Q: What is the target, and where does the binder sit?

A: It is a pyridoxamine 5'-phosphate oxidase family protein from a Chloroflexota bacterium. The binder, a nanobody, covers a surface of strands and adjoining loops. All structures and outcomes here are computed predictions, unverified by measurement.

Q: The target sequence is: MIDWTEELLTQIEAFSRVALSYPGIDGYPVVLPLPLAFDRDKRCFTLPIPHQRPVPASMEQVSLTLLRYDEQMKGERYLLLYGHMTETGKDWTFTPSHVVLRQWRRRA

The starting nanobody is: QVQLQESGGGLVQAGGSLRLSCAASERTSSIILVGWFRQAPGREREFLAQIFGGDAGTYYAESVKDRTTISRDNAKNTVYLEMNNLNADDTGIYFCAALAVDPRRGLEPDDYWGQGTQVTVSS

Computed backbone of the complex, before any changes:
Amino acid sequence: MIDWTEELLTQIEAFSRVALSYPGIDGYPVVLPLPLAFDRDKRCFTLPIPHQRPVPASMEQVSLTLLRYDEQMKGERYLLLYGHMTETGKDWTFTPSHVVLRQWRRRA
Amino acid sequence: QVQLQESGGGLVQAGGSLRLSCAASERTSSIILVGWFRQAPGREREFLAQIFGGDAGTYYAESVKDRTTISRDNAKNTVYLEMNNLNADDTGIYFCAALAVDPRRGLEPDDYWGQGTQVTVSS
């Protein structure tokens, strides 16, 4: 369950880009970079369905990675959301259920 | 898992240029973004440039943006870094890194780093 504090809502609105990830039919994940369109009141994201995209194996277990460059940290900062999506006209509506804050960092 | 390999480093004369490649071992369709970093001896790692997947744009550190270009060739699963007008302060190890989703780890993205390639600028 997400704790929808004003701090979290403000953090989401500071991001500029999203990457949608879903399981592909062949078992390989599909990542689609999309514009950020967050509805603060409904706590969901509107994702335009790309003209050509691999068919999702599931819309119940998907993720969004919200991205922005952080000048003070000299790197990319991201917020990871897990949830599901539904088809709404020409868009997918992503509804998050779980949030993880991550920072891109050197590994070795 | 995603593996990255840098190439194109070496010795460069001051005023010259570098052209680095970062080749990915996995499908680029699972890569969210690729960035280039460098680390000089005794200094903290420095961000240089990044390129976002799909048709998304690029971003450059202010200190290098006037002489730096990042690009990619999706057919070759490769991201390139070009930097012109090099000087001694550009000496260091250059790393590429990716934020990517690996099929063996579900849908959680993770960061993957190359081993680095040495660039040495002589006067």

Numbering runs sequentially along each chain, not by an antibody scheme. Each replacement is made in the parent, the best nanobody so far. Tell me if p.Pro109Val compromises binding.

A: It doesn't; predicted binding strengthens, and this becomes the parent. In CDR3, valine keeps proline's contact with target Leu80 and adds a backbone hydrogen bond to target Arg102. Removing the proline ring frees the backbone, which may explain the gain, though contacts also shift elsewhere.

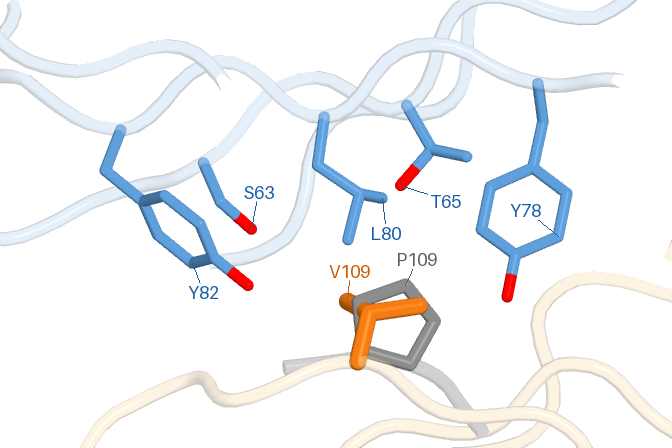
p.Pro109Val, with the old side chain gray, the new orange, and target residues, including Leu80 and Tyr82, blue. Here and below, any dashes link polar atoms that lie close in one sampled model; the discussion ignores those that don't recur across predictions.

Q: Say whether p.Ala97Leu + p.Glu108Gln hurts or helps.

A: It is predicted to hurt. Both CDR3 positions keep their partners, 97 against target Trp104 and 108 grazing target Tyr82, so local contacts don't explain it. Farther off, CDR1 loses several contacts with target Tyr28.

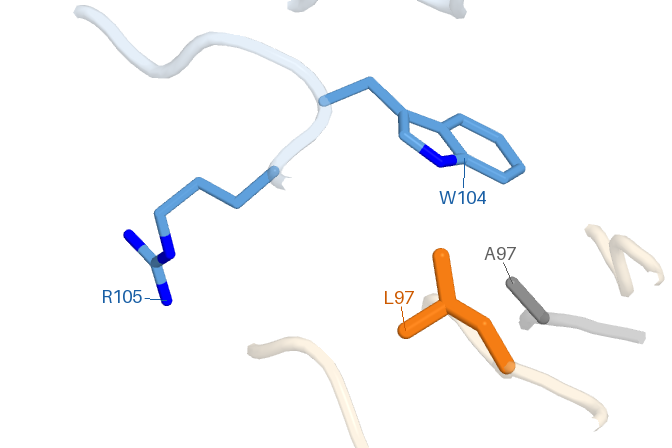
p.Ala97Leu beside target Trp104 and Arg105.

Q: How does p.Arg27Ser + p.Asp110Glu fare against the parent?

A: It fares worse in the model. In CDR1, serine gives up arginine's salt bridge to target Asp26 and its hold on Tyr28. In CDR3, aspartate pairs with target Arg102 and Arg105, but the longer glutamate only with Arg102. Either loss could matter.

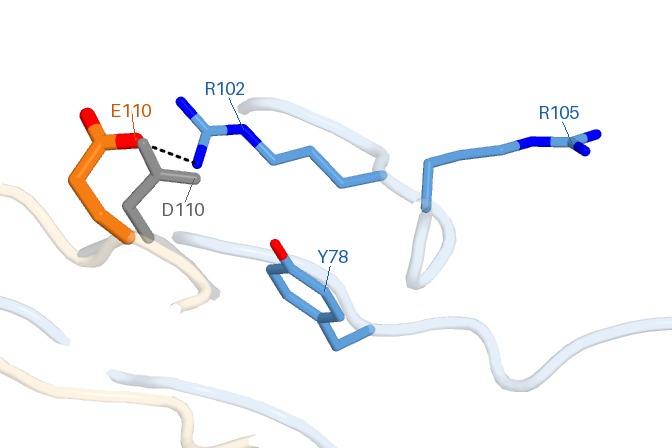
p.Asp110Glu beside target Arg102 and Arg105.

Q: Does p.Leu33Val + p.Ala56Gly + p.Val101Pro leave binding better or worse?

A: Better, by prediction, and all three carry forward. In CDR3, proline keeps valine's contact with target Pro29 and adds Ser21 and Val31, perhaps also stiffening the loop. Binder Val33 retains target Leu67 and Trp104, while binder Gly56 lets go of target Pro33. No single replacement can take the credit.

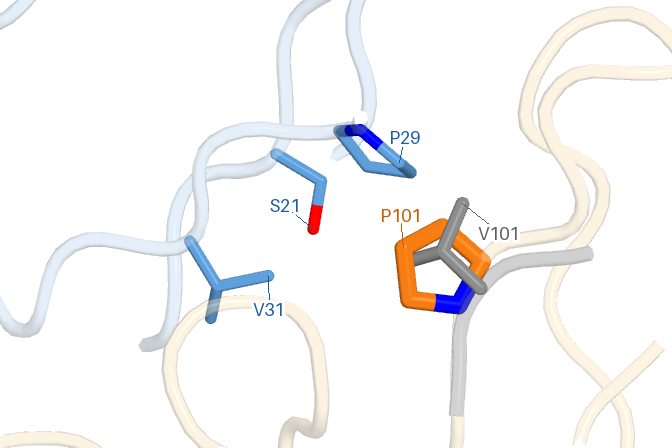
p.Val101Pro among target Ser21, Pro29 and Val31.

Q: Characterise the outcome of p.Ser30Thr + p.Glu108Lys.

A: Predicted binding is about unchanged, so the parent stays. In CDR1, threonine loses serine's hydrogen bond to the backbone of target Pro29. Binder position 108 only skims target Tyr82 with either charge.

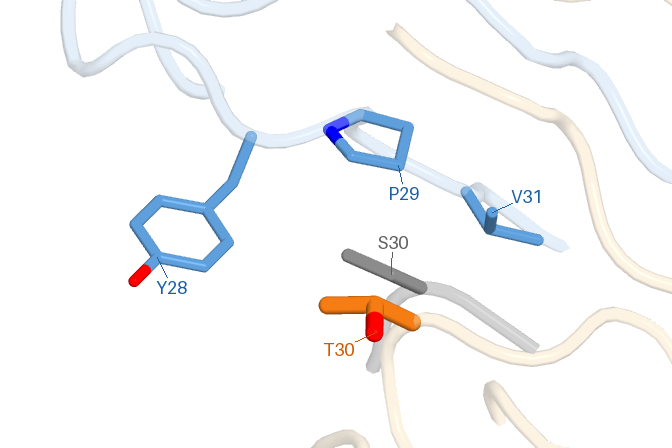
p.Ser30Thr near target Tyr28, Pro29 and Val31.

Q: Where does p.Gly54Ser + p.Val109Pro stand relative to the parent?

A: Far behind in the model. Ser54 in CDR2 gains a hydrogen bond to the backbone of target Val31. However, proline has no amide hydrogen, and valine's backbone bond, made to target Tyr82 in this parent, disappears. Binder Asp110 and Asp111 also lose their bonds to target Arg105, suggesting that this stretch of CDR3 is disturbed.

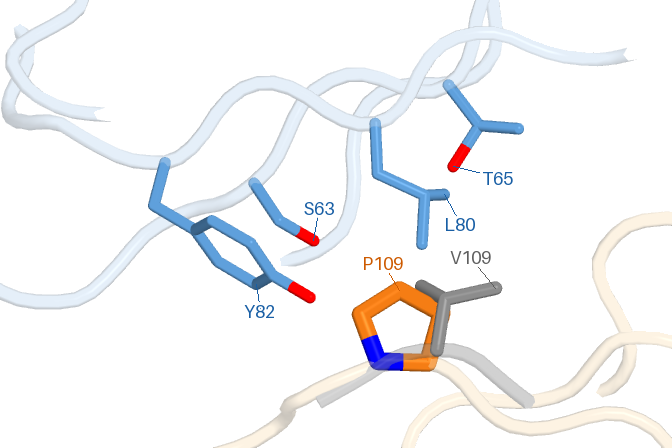
p.Val109Pro near target Ser63, Leu80 and Tyr82.

Q: Tell me if p.Gly54Ser + p.Asp55Gly compromises binding.

A: No, it is expected to strengthen it, giving a new parent. Binder Ser54 again bonds to the backbone of target Val31, where glycine only brushes target Pro33. Binder position 55 loses its salt bridge to target Arg17, but binder Gln50 gains a hydrogen bond to that arginine. This suggests that proline is the previous design's problem.

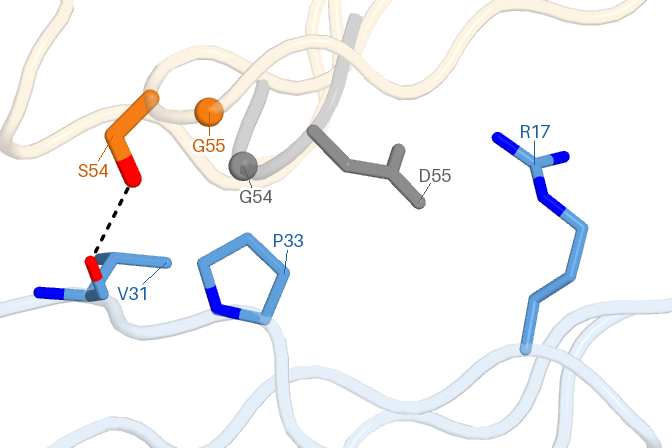
p.Gly54Ser + p.Asp55Gly with target Arg17, Val31 and Pro33.

Q: Does p.Val33Tyr + p.Ala98Gln hurt or help?

A: It hurts predicted binding greatly, and no reliable bound arrangement emerges. In the parent, Val33 in CDR1 rests on target Trp104, and Ala98 in CDR3 just reaches it. There may be no room for larger side chains.

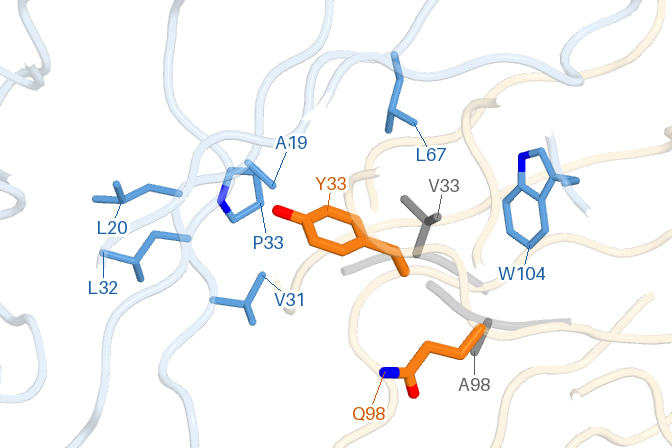
p.Val33Tyr + p.Ala98Gln laid onto the parent's pose, near target Leu67 and Trp104.

Q: Briefly, how does p.Leu99Phe + p.Val109Gly fare?

A: Far worse, and the model cannot place it with confidence. The parent's Leu99, in CDR3, lies against target Tyr78 and Trp104, and its Val109 against target Leu80. Phenylalanine might crowd the first patch, while glycine removes the side chain covering the second.

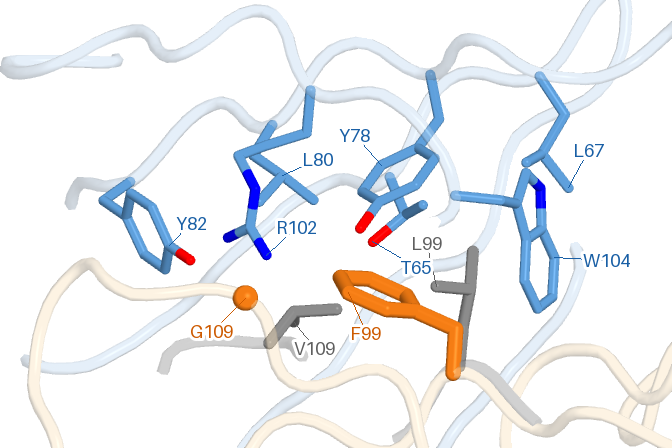
p.Leu99Phe + p.Val109Gly laid onto the parent's pose, near target Tyr78, Leu80 and Trp104.

Q: Is binding better or worse with p.Ser54Trp?

A: Worse, as computed. Tryptophan lies against target Val31 and Pro33 but forfeits serine's hydrogen bond. Binder Gln50 and Phe52 also lose contacts with target Arg17 and Pro33, respectively. A small polar side chain seems to suit this spot better.

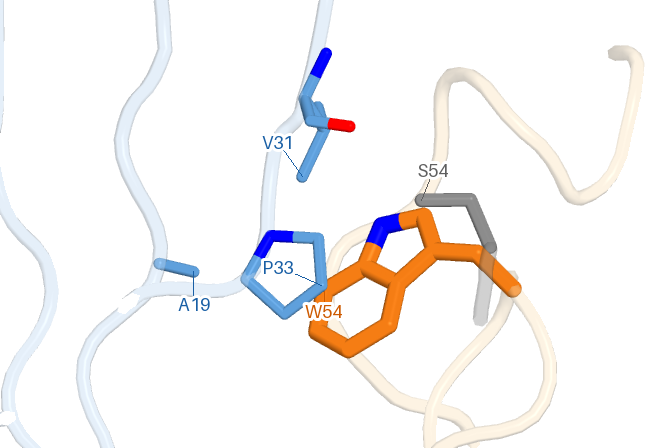
p.Ser54Trp beside target Val31 and Pro33.

Q: Characterise the outcome of p.Gly106Ala.

A: Modelled binding is essentially unchanged, and the parent stays. Either CDR3 residue scarcely reaches target Gln61, so the extra methyl group probably has little to do.

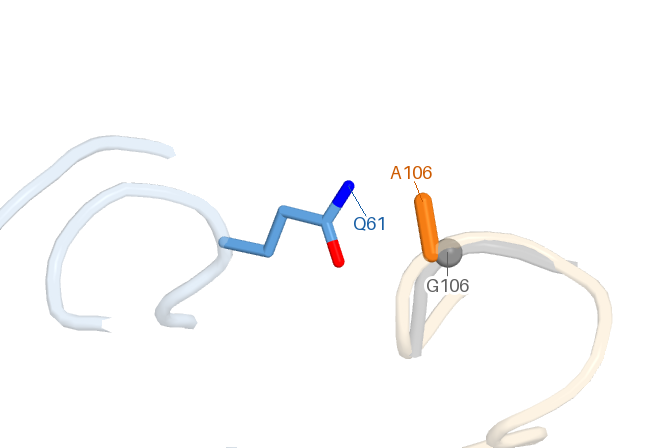
p.Gly106Ala near target Gln61.

Q: Where does p.Ile32Leu stand?

A: Behind the parent, by prediction. This CDR1 leucine keeps target Val31 and Thr65 and adds Ala19, but binder Gln50 and Ser54 lose their hydrogen bonds. The different branching may nudge CDR2 out of position.

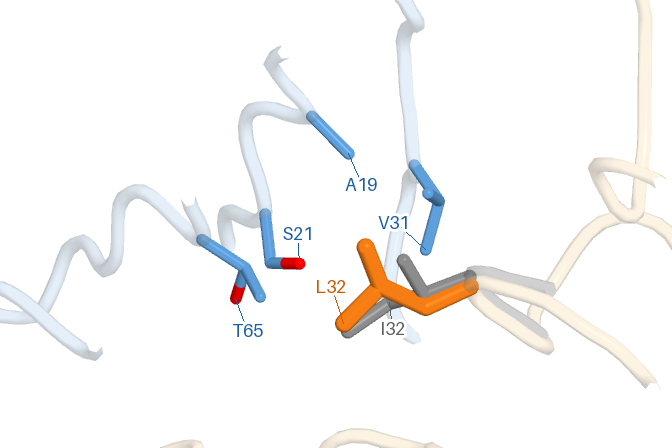
p.Ile32Leu among target Ala19, Val31 and Thr65.

Q: Does p.Leu99Ile + p.Pro101Asp + p.Val109Thr compromise binding?

A: Yes, severely in the prediction, which gives no dependable complex. All three CDR3 positions make nonpolar contacts in the parent. A charge beside target Pro29 and Val31, a hydroxyl by Leu80 or altered branching by Trp104 could each contribute.

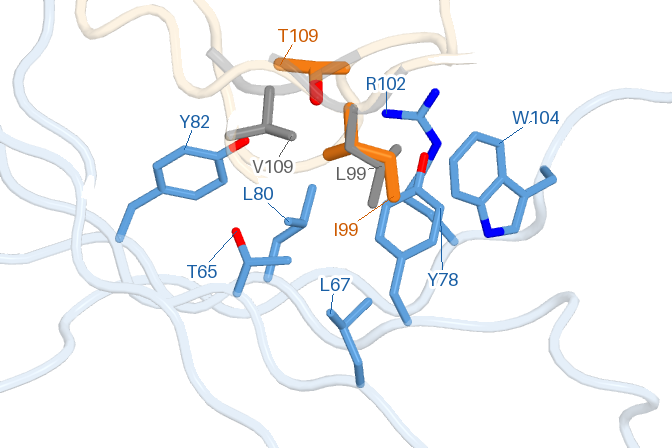
p.Leu99Ile + p.Val109Thr laid onto the parent's pose, near target Tyr78, Leu80 and Trp104.

Q: Say whether p.Arg27Phe + p.Ile31Gly + p.Glu108Arg hurts or helps.

A: It is predicted to hurt greatly, leaving the binder's placement uncertain. Phenylalanine cannot replace arginine's salt bridge to target Asp26. Binder positions 31 and 108 hardly meet the target in the parent, but glycine may loosen CDR1, and arginine may repel nearby target arginines.

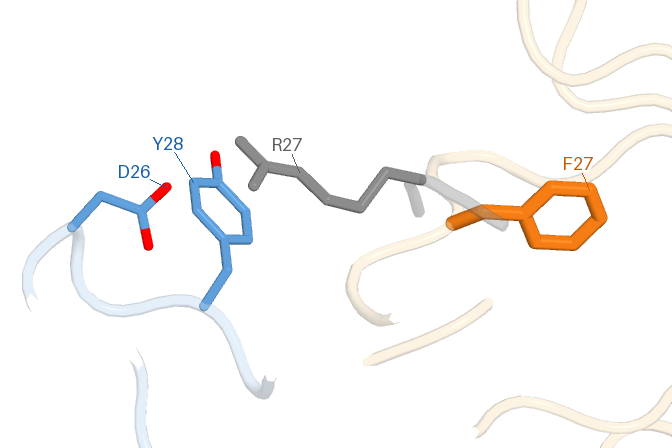
p.Arg27Phe laid onto the parent's pose, near target Asp26 and Tyr28.

Q: How does p.Tyr59Gln + p.Val109Gln fare?

A: Much worse in the model. In CDR2, Gln59 keeps target Tyr69 but loses Arg17. Binder Gln109 retains valine's contacts and adds hydrogen bonds to target Ser63, Thr65 and Arg102. These may not repay the cost of stripping water from a polar side chain, though either replacement could be responsible.

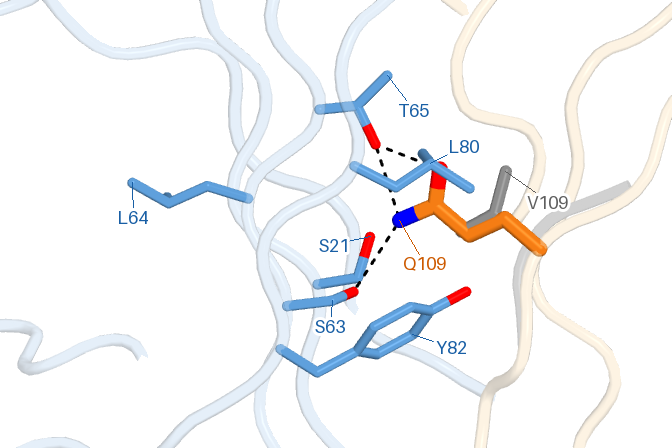
p.Val109Gln among target Ser63, Thr65, Leu80 and Tyr82.

Q: Does p.Tyr59Leu + p.Leu107Phe leave binding better or worse?

A: Better, as predicted, and both are kept. Binder Leu59 preserves tyrosine's contacts with target Arg17 and Tyr69. In CDR3, Phe107 keeps target Pro23 and Pro29 and trades Tyr22 for Gln61. Aromatic rings often sit well against prolines, but neither replacement is tested alone.

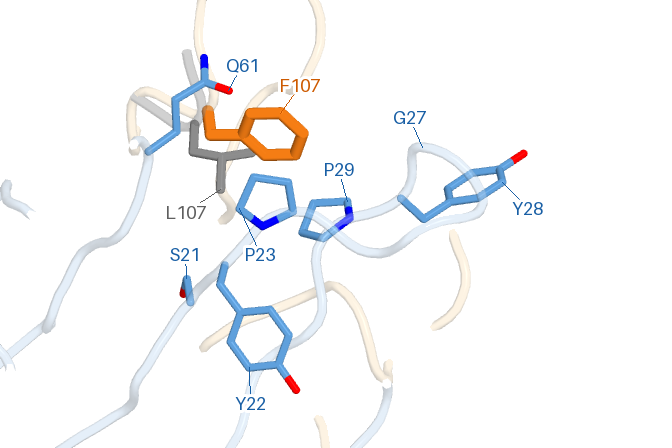
p.Leu107Phe among target Pro23, Pro29 and Gln61.

Q: Which design is best overall?

A: That last one, predicted to be far better than the start, with a confidently modelled interface. It carries p.Leu33Val + p.Gly54Ser + p.Asp55Gly + p.Ala56Gly + p.Tyr59Leu + p.Val101Pro + p.Leu107Phe + p.Pro109Val.

Its sequence is: QVQLQESGGGLVQAGGSLRLSCAASERTSSIIVVGWFRQAPGREREFLAQIFGSGGGTLYAESVKDRTTISRDNAKNTVYLEMNNLNADDTGIYFCAALAPDPRRGFEVDDYWGQGTQVTVSS

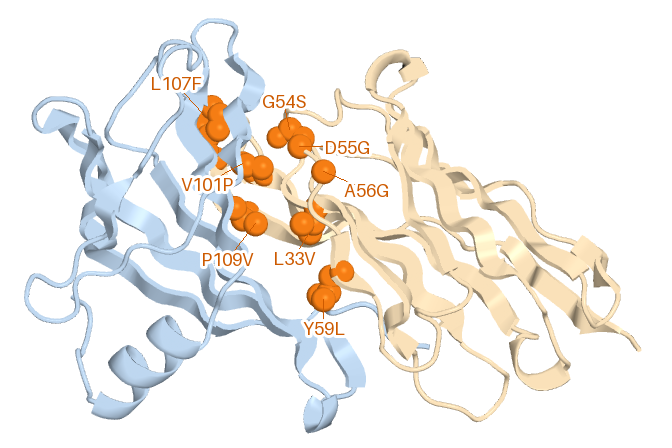
The final complex, with the target pale blue, the binder pale orange and side chains that differ from the start as orange spheres.

Q: What does this target want from a binder?

A: The predictions favor closely fitted nonpolar side chains: binder Val109 on target Leu80, with its backbone free to hydrogen-bond; binder Pro101 and Phe107 around target Pro29; binder Ile32 on target Val31; and binder Val33, Ala97 and Leu99, with framework Phe37 and Trp113, around target Trp104. Binder Phe52 and Leu59 lie against target Arg17.

Around these, they favor specific polar partners: binder Arg27 for target Asp26, binder Asp110 for target Arg102 and Arg105, and a small hydrogen-bonding residue at binder position 54.

They disfavor proline at binder position 109, leucine at 32 and tryptophan at 54. Less certainly, since these replacements come in combinations, they disfavor extra bulk near target Trp104, charge at binder position 101, and glycine or polar side chains at 109.